Tuning an antibody against a peptidyl-prolyl isomerase

The target is a peptidyl-prolyl cis-trans isomerase from Bacteroidota, a type of enzyme that helps proteins fold by speeding rotation of the peptide bond before proline. The site combines a cluster of aromatic and other hydrophobic side chains with basic residues on helices and a glycine-rich loop.

Target sequence: MSGKIEAQKTAGAAFMAENISKPGVKELPGGIQYEVIKEGTGAMPLVSESVKAHYKGTLLDGKEFDNSFKRGQPFTAPLRALIKGWQVALPMMKEGSHWRLWIPSDLAYGDRGAGNDIPGGATLVFEVELLEVVK

Starting antibody Fv: VH: QVQLVQSGAEVKKPGASVKVSCKASGYTFTKYAIHWVRQAPGQGLEWMGYIDPSDGKTNYHQNFKDRVTMTRDTSISTAYMELSRLRSDDTAVYYCARSPHYIDYHHALDPWGQGTTVTVSS VL: DIVMSQSPSSLSASVGDRVTITCKSSQSIYDDGFDLYRLAWYQQKPGKSPKLLIYWADILESGVPDRFSGSGSGTDFTLTISSLQPEDFATYYCQQSESGITFGQGTKLEIK

In silico complex, binder last:
Amino acid sequence: MSGKIEAQKTAGAAFMAENISKPGVKELPGGIQYEVIKEGTGAMPLVSESVKAHYKGTLLDGKEFDNSFKRGQPFTAPLRALIKGWQVALPMMKEGSHWRLWIPSDLAYGDRGAGNDIPGGATLVFEVELLEVVK
Amino acid sequence: QVQLVQSGAEVKKPGASVKVSCKASGYTFTKYAIHWVRQAPGQGLEWMGYIDPSDGKTNYHQNFKDRVTMTRDTSISTAYMELSRLRSDDTAVYYCARSPHYIDYHHALDPWGQGTTVTVSS
Amino acid sequence: DIVMSQSPSSLSASVGDRVTITCKSSQSIYDDGFDLYRLAWYQQKPGKSPKLLIYWADILESGVPDRFSGSGSGTDFTLTISSLQPEDFATYYCQQSESGITFGQGTKLEIK
Repeated sequence: MSGKIEAQKTAGAAFMAENISKPGVKELPGGIQYEVIKEGTGAMPLVSESVKAHYKGTLLDGKEFDNSFKRGQPFTAPLRALIKGWQVALPMMKEGSHWRLWIPSDLAYGDRGAGNDIPGGATLVFEVELLEVVK
Repeated sequence: QVQLVQSGAEVKKPGASVKVSCKASGYTFTKYAIHWVRQAPGQGLEWMGYIDPSDGKTNYHQNFKDRVTMTRDTSISTAYMELSRLRSDDTAVYYCARSPHYIDYHHALDPWGQGTTVTVSS
Repeated sequence: DIVMSQSPSSLSASVGDRVTITCKSSQSIYDDGFDLYRLAWYQQKPGKSPKLLIYWADILESGVPDRFSGSGSGTDFTLTISSLQPEDFATYYCQQSESGITFGQGTKLEIK
């Protein structure tokens, strides 16, 4: 195991252990944590469905790796095609919701990481605005 | 509409170089990889490599590593593929294609450019 | 390179037929992080660029008719067209992306 990957996992675990104690932070299966910024009123997606969403993604240190809000162009995709953490969390969100998610690496990009911006072992922070459940 | 538009057809002599352009529109150019794939007449698809437009890092297939250079110009959302020391068996259609978003990172290619025919003959 | 072997190399069929094309990888293309296989299917008509049909082995790309489906596990994958239409006569390619990218040699689907 790369020392860099293990350092990322260790930092993530330490962050999550403290983060769960903050007011408003709740837990989902697999060790995902979330905070409701805005609760929507619409339908909740099934994992078999597609979603249209805005999101911002950062590392734990705040370094942003992507931001659909800045592009003004939301993302649409089947939930089955997305990282495991989104497959767990988004079915719990009502259409119109805006949540913050903390996703451990084994439910995100694992030891492989993604591109140049997401190192292996990284715990990720997302803000997700669920705009539409697409049938 | 996500779109990749390539430069026009080229006719070259053996030993020359060719540089094909691929202009992207309808999405954030620096957030997706650009792959280059070629297809010789009557043949299948051959992956040549990709470039990450955010930092210009490349990954070349071993068969092309010593002859291909992939670059980009982020100010005009354009990727380039240059192939040097051309041979007659480099005659092919050259495609650029985009790999998908971070959260569905699977390297399937969508969309593809329209292709650029490069003919190498004496 | 991971070798992708398609079968058959060519196939003749009639409108309305069910067609199955297979693709075998020389080693695993499973991604533990996604719990999915890094396999895609493309359609290419003469003089045109390839069109993505299926990714992650069985997920249909947006805008692709639902008569197309993908399946498979391990190293064995299939593309199925449930009822051929006139516009489906084309060459089909599989592609792996676990280690670099390699394509199968293609399957030419012709009208009988």

Antibody residues carry H: for the heavy chain or L: for the light chain, while target residues have no prefix. Numbering runs sequentially along each chain. Each round makes one or more swaps in the template, meaning the best design so far. All structures and binding effects here come from computation, not experiment.

Round 1 tries H:I103L in CDR-H3. The isoleucine nestles among Y55, F75, L82, W86 and F126, with backbone hydrogen bonds to I83 and Y109. Predicted affinity is about the same, so the template stays. Leucine keeps the aromatic contacts but gives up L82 and the bond to I83, suggesting that this pocket accepts more than one hydrophobic shape.

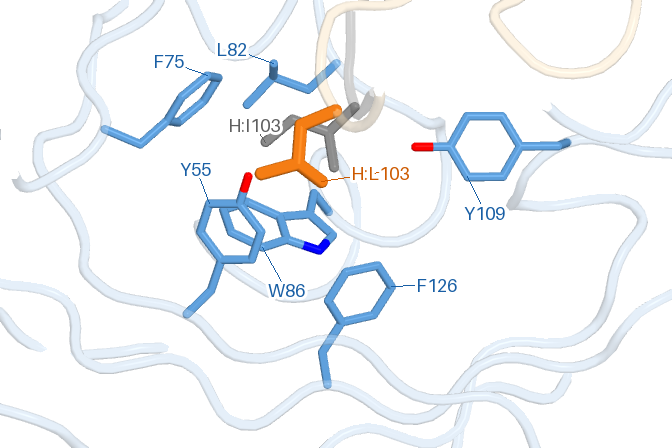
H:I103L among Y55, F75, W86 and F126, with the old side chain gray, the new one orange and target residues blue. These views use one predicted model apiece and draw its polar contacts as dashes; only those that persist from model to model count as bonds in the text.

Round 2 combines L:G33S and L:L36V in CDR-L1 with L:W56Y in CDR-L2. The glycine grazes K84 and A108, the leucine grazes R80, and the tryptophan rests on A81. The variant comes out behind in the prediction. Serine brushes more of the loop around Y109 and the other two keep their partners, but contacts with R71, L82 and A114 disappear elsewhere. Looser packing may be responsible, though no single swap can be blamed.

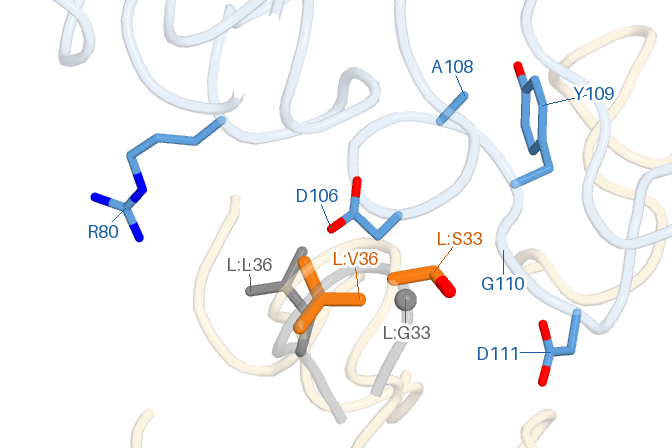
L:G33S and L:L36V with R80 and the loop around Y109.

Round 3 makes H:D55S, H:H101L and L:D35Q. H:D55 hydrogen-bonds to N116, H:H101 has no stable partner, and L:D35 forms a salt bridge with K84. The predicted effect is neutral. Serine preserves the bond, leucine skims A114 and G115, and glutamine lies against K84 without the charge pairing. That salt bridge may be dispensable, or offset by changes such as a new bond from H:T28 to Q73.

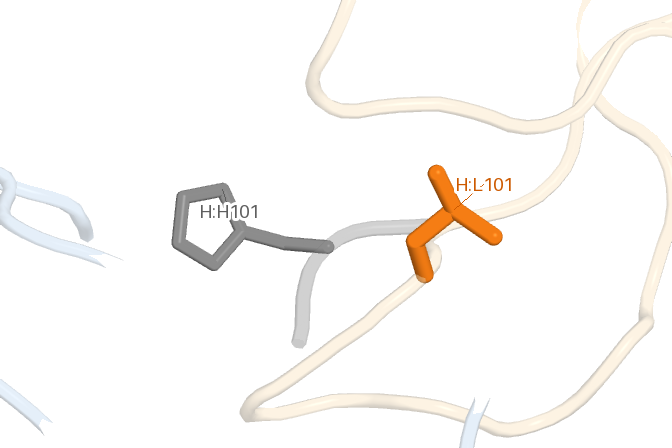
H:H101L, with the old binder laid onto the new pose and no target residue close enough to draw.

Round 4 brings H:S54Q, L:R38Q and L:E98Y. The serine lightly touches N116, while both light-chain residues face R112, the arginine as a like charge and the glutamate in a salt bridge. Predicted affinity holds level. H:Q54 grazes D117, L:Q38 loses touch with the target, and L:Y98 lies against R112 with a backbone hydrogen bond. Removing a repulsion and an attraction together may roughly balance out.

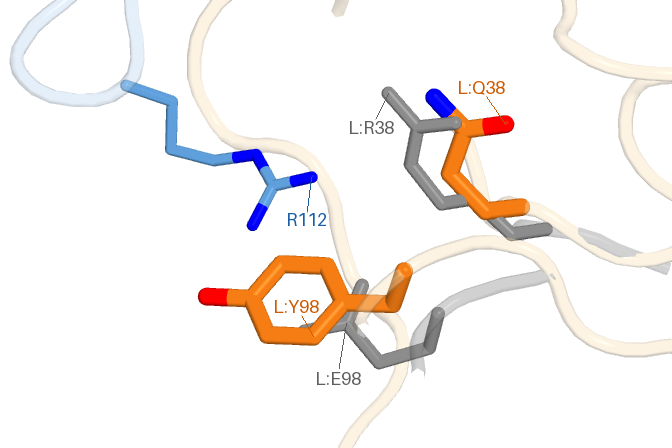
L:E98Y and L:R38Q beside R112.

Round 5 tests H:I103N, H:D104G and L:E98I. These replace the isoleucine in the aromatic pocket, an aspartate brushing F75, A81 and L82, and the glutamate paired with R112. Predicted affinity decreases sharply. The variant cannot be placed reliably on the target, so its contacts are unknown. A polar amide in a greasy pocket is a plausible cause, although glycine may also loosen CDR-H3, and isoleucine cannot form a salt bridge.

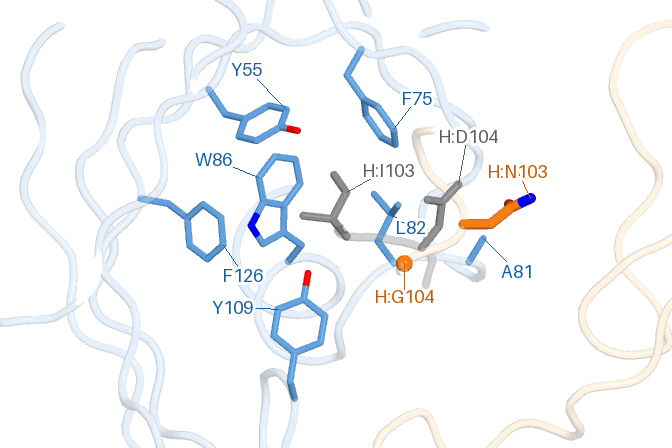
H:I103N and H:D104G laid onto the earlier design's pose, near Y55, F75, A81 and W86.

Round 6 makes just L:E98R, reversing the charge of the CDR-L3 residue that pairs with R112. The predicted effect is negative. The new arginine sits against R112, which already has L:R38 nearby. Since tyrosine was tolerated here in round 4, albeit with other swaps, crowded positive charge seems a likelier cause than the missing salt bridge alone.

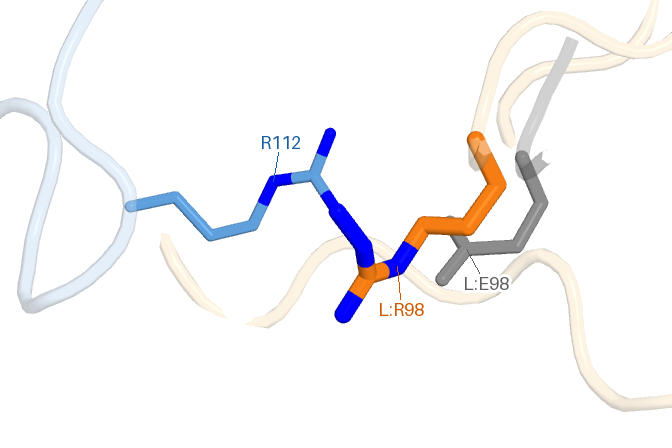
L:E98R next to R112.

Round 7 tries L:G33L, at the CDR-L1 glycine that only grazes K84 and A108. It comes out ahead in the prediction and becomes the template. Leucine settles against D106, Y109 and G110, while Y109 trades its contact with L:F34 for one with H:Y105. A larger nonpolar side chain probably covers loop surface that glycine, or the serine of round 2, could only approach.

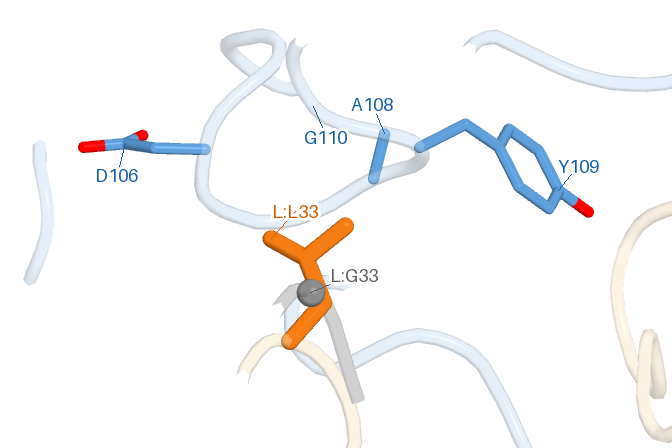
L:G33L with D106, A108, Y109 and G110.

Round 8 tries L:L36D in the same loop, where leucine lightly touches R80 and A81. The predicted effect is strongly negative. Aspartate gains a salt bridge to R80, but its neighbor L:D35 no longer lies snugly against K84. The contacts hardly explain so large a drop. Perhaps another acid is costly in a loop already holding L:D31, L:D32 and L:D35, or the bridge fails to repay the cost of stripping water from the charge.

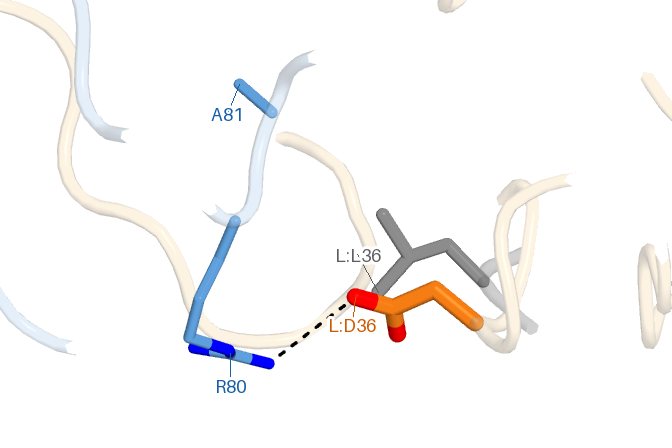
L:L36D beside R80 and A81.

Round 9 combines H:D52I, H:H101I and H:I103L. The aspartate bonds to the backbone of N116, the histidine skims G115, and the isoleucine fills the pocket. Predicted affinity barely moves, and the swaps are dropped. H:I52 replaces the hydrogen bond with packing against N116, H:I101 brushes A114 and G115, and H:L103 keeps the aromatic contacts. These look like roughly even trades.

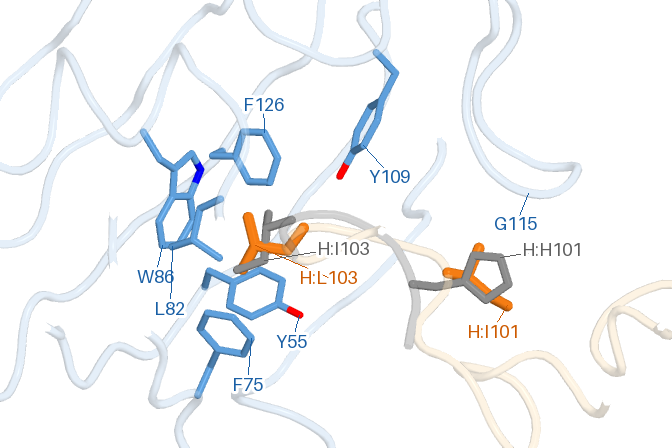
H:I103L and H:H101I with Y55, F75, W86 and G115.

Round 10 makes H:H101I, H:Y105E and L:L36Q. The tyrosine rests on Y109 and A114, the histidine grazes G115, and the leucine grazes R80 and A81. The variant ties with the template in the prediction and is set aside. Glutamine bonds to the backbone of R80, while the new isoleucine and glutamate make only glancing contacts and L:E98 loses its salt bridge. The added bond may compensate for the losses.

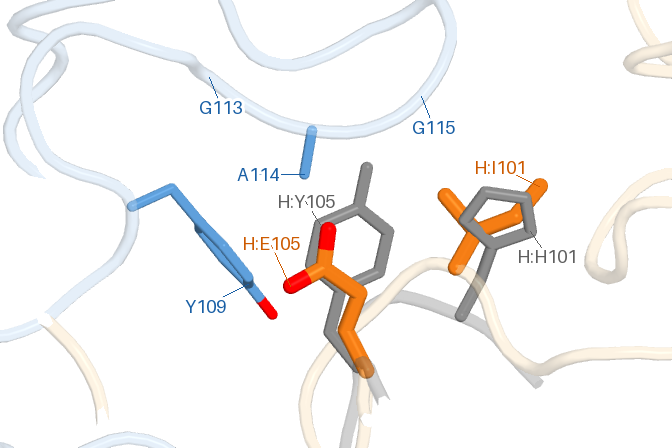
H:Y105E and H:H101I near Y109, G113, A114 and G115.

Round 11 tests H:D55Y, the framework swap L:Y55F, and L:D58Q. H:D55 bonds to N116, L:Y55 brushes P78 and A81, and L:D58 in CDR-L2 forms a salt bridge with R80. This design comes out far behind in the prediction. H:Y55 touches N116 without bonding, L:F55 grazes A81, and L:Q58 has no lasting partner. Losing the R80 bridge is a reasonable suspect, but so is losing the N116 bond, which the small serine preserved in round 3.

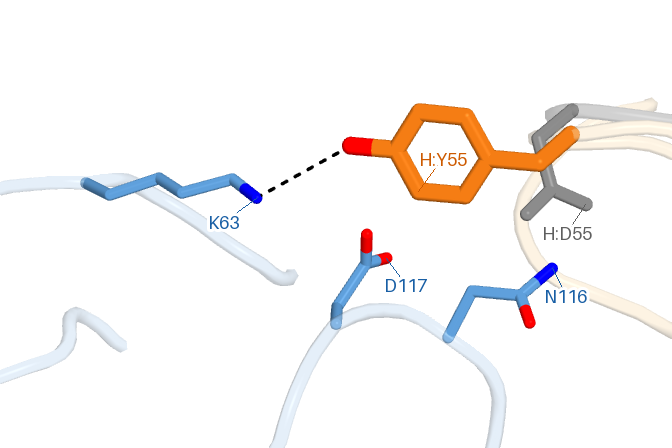
H:D55Y with K63, N116 and D117.

Round 12 joins H:A33Y in CDR-H1 to H:H101I and H:I103L. The alanine has no regular contact, the histidine skims G115, and the isoleucine occupies the pocket. Predicted affinity increases, and all three swaps enter the template. H:Y33 and H:I101 lightly touch G115, H:Y102 now presses against it, and H:L103 holds the aromatic cluster, although the L:E98 bridge is lost. Round 9 shared two of these swaps, hinting that the tyrosine helps shape the fit around G115, but that round also changed H:D52, so the credit is uncertain.

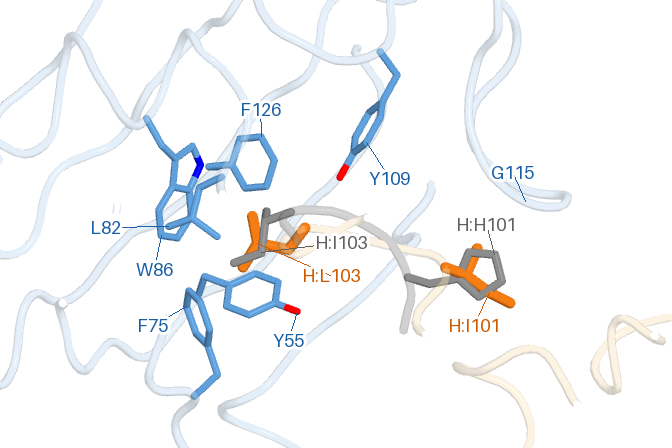
H:I103L and H:H101I with F75, W86, Y109, G115 and F126.

Round 13 makes H:Y33A, H:D52N and H:H107G. The tyrosine grazes G115, the aspartate bonds to N116, and the histidine has no stable target contact. The predicted effect is negative. Asparagine only brushes N116, and neither small residue engages the target. The lost bond could matter, as could removing two rings that may support the antibody's own loops.

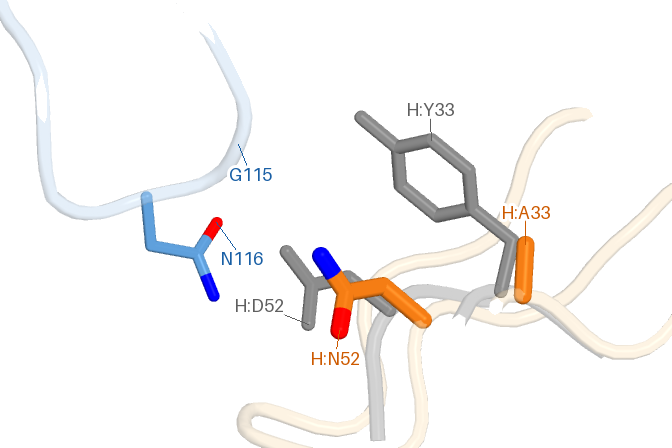
H:D52N and H:Y33A near G115 and N116.

Round 14 combines H:Y33A, H:I101G and H:L103M, changing two residues that skim G115 and the leucine in the pocket. Predicted affinity is essentially unchanged, so the template stands. Methionine meets the same aromatic rings, while alanine and glycine lose touch with the target. H:Y102 shifts its packing from G115 to D117, and H:K31 gains a salt bridge to D117, which may make up for the losses.

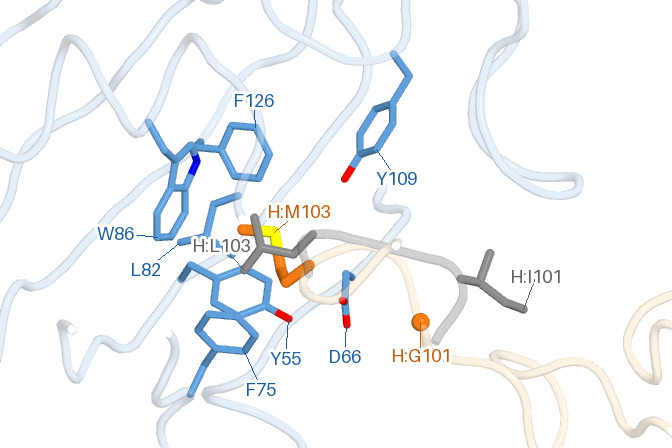
H:L103M and H:I101G with Y55, D66, F75, W86 and F126.

Round 15 tries H:Y33A, H:D55N and L:L33I. The tyrosine borders G115, the aspartate bonds to N116, and the leucine lies on Y109 and G110. Predicted affinity decreases. Asparagine and isoleucine keep their predecessors' contacts, and the L:E98 bridge even returns, so the contacts offer little explanation beyond alanine losing the light touch on G115.

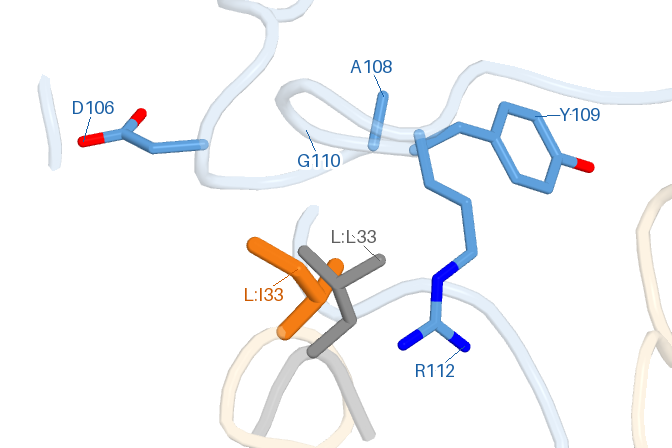
L:L33I with D106, Y109, G110 and R112.

Round 16 brings H:Y33N, H:K57S and H:Y102K. The first two positions graze G115 and N116 respectively, while H:Y102 lies against F65, A114, G115 and I118 and bonds to D117. The variant comes out behind in the prediction. Asparagine has no lasting contact, serine bonds to N116, and lysine forms a salt bridge with D117 but gives up A114 and G115. The new polar links apparently cannot replace what one or both tyrosine rings supplied.

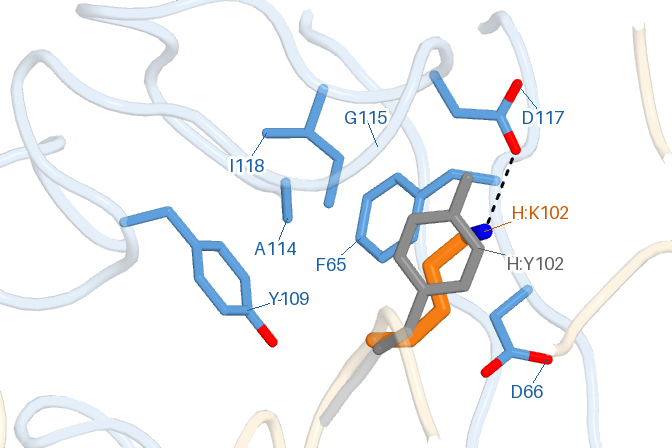
H:Y102K among F65, A114, G115, D117 and I118.

Round 17 tests H:D104T, H:Y105E and L:L36Q. The aspartate grazes A81 and L82, the tyrosine rests on Y109, and the leucine now leans on R80. The predicted effect is positive, making this the template. Threonine bonds to the backbone of A81 and touches L82, glutamine bonds to the backbone of R80, and glutamate skims R112, G113 and G115. H:L103 and L:W56 also gain bonds to the backbones of I83 and A81. Threonine's hydroxyl and methyl seem well suited to exposed backbone beside a leucine. The other two swaps appeared in the neutral round 10, which points toward threonine, but the template differed, so its effect is not isolated.

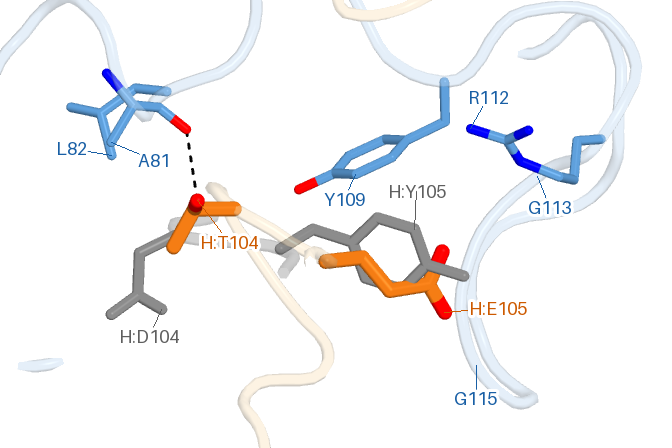
H:D104T and H:Y105E with A81, L82, Y109 and R112.

The round 17 design is the best overall, and comes out far ahead of the start in the prediction. It carries H:A33Y, H:H101I, H:I103L, H:D104T, H:Y105E, L:G33L and L:L36Q, and its interface is modelled with confidence.

Final sequence: VH: QVQLVQSGAEVKKPGASVKVSCKASGYTFTKYYIHWVRQAPGQGLEWMGYIDPSDGKTNYHQNFKDRVTMTRDTSISTAYMELSRLRSDDTAVYYCARSPIYLTEHHALDPWGQGTTVTVSS VL: DIVMSQSPSSLSASVGDRVTITCKSSQSIYDDLFDQYRLAWYQQKPGKSPKLLIYWADILESGVPDRFSGSGSGTDFTLTISSLQPEDFATYYCQQSESGITFGQGTKLEIK

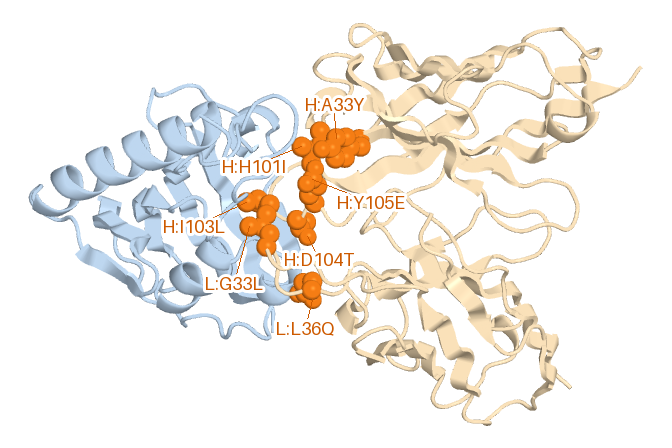
The whole final complex, with the target pale blue, the binder pale orange and side chains that differ from the start as orange spheres.

For this target, the predictions favor an interface carried by CDR-H3, CDR-L1 and CDR-L2. H:103 needs a hydrophobic side chain among Y55, F75, W86 and F126, where isoleucine and leucine both serve and methionine appears tolerated. The favored design flanks it with an aromatic ring at H:102 and a small hydrogen-bonding residue at H:104. Leucine at L:33, against Y109, is the only predicted gain traced to a single swap. Around this core, the predictions favor neutral glutamine at L:36 for the R80 backbone and keeping an acid at L:58 opposite R80. Tyrosine at H:33 probably helps, though one variant does as well without it.

The predictions argue against a positive charge at L:98 beside R112 and an acid at L:36. With less certainty, because the swaps came in groups, they also disfavor a polar residue in the aromatic pocket, lysine at H:102 and a bulky ring at H:55. A new salt bridge is no guarantee here, and the predicted gains come with closer nonpolar packing and hydrogen bonds to the target's backbone.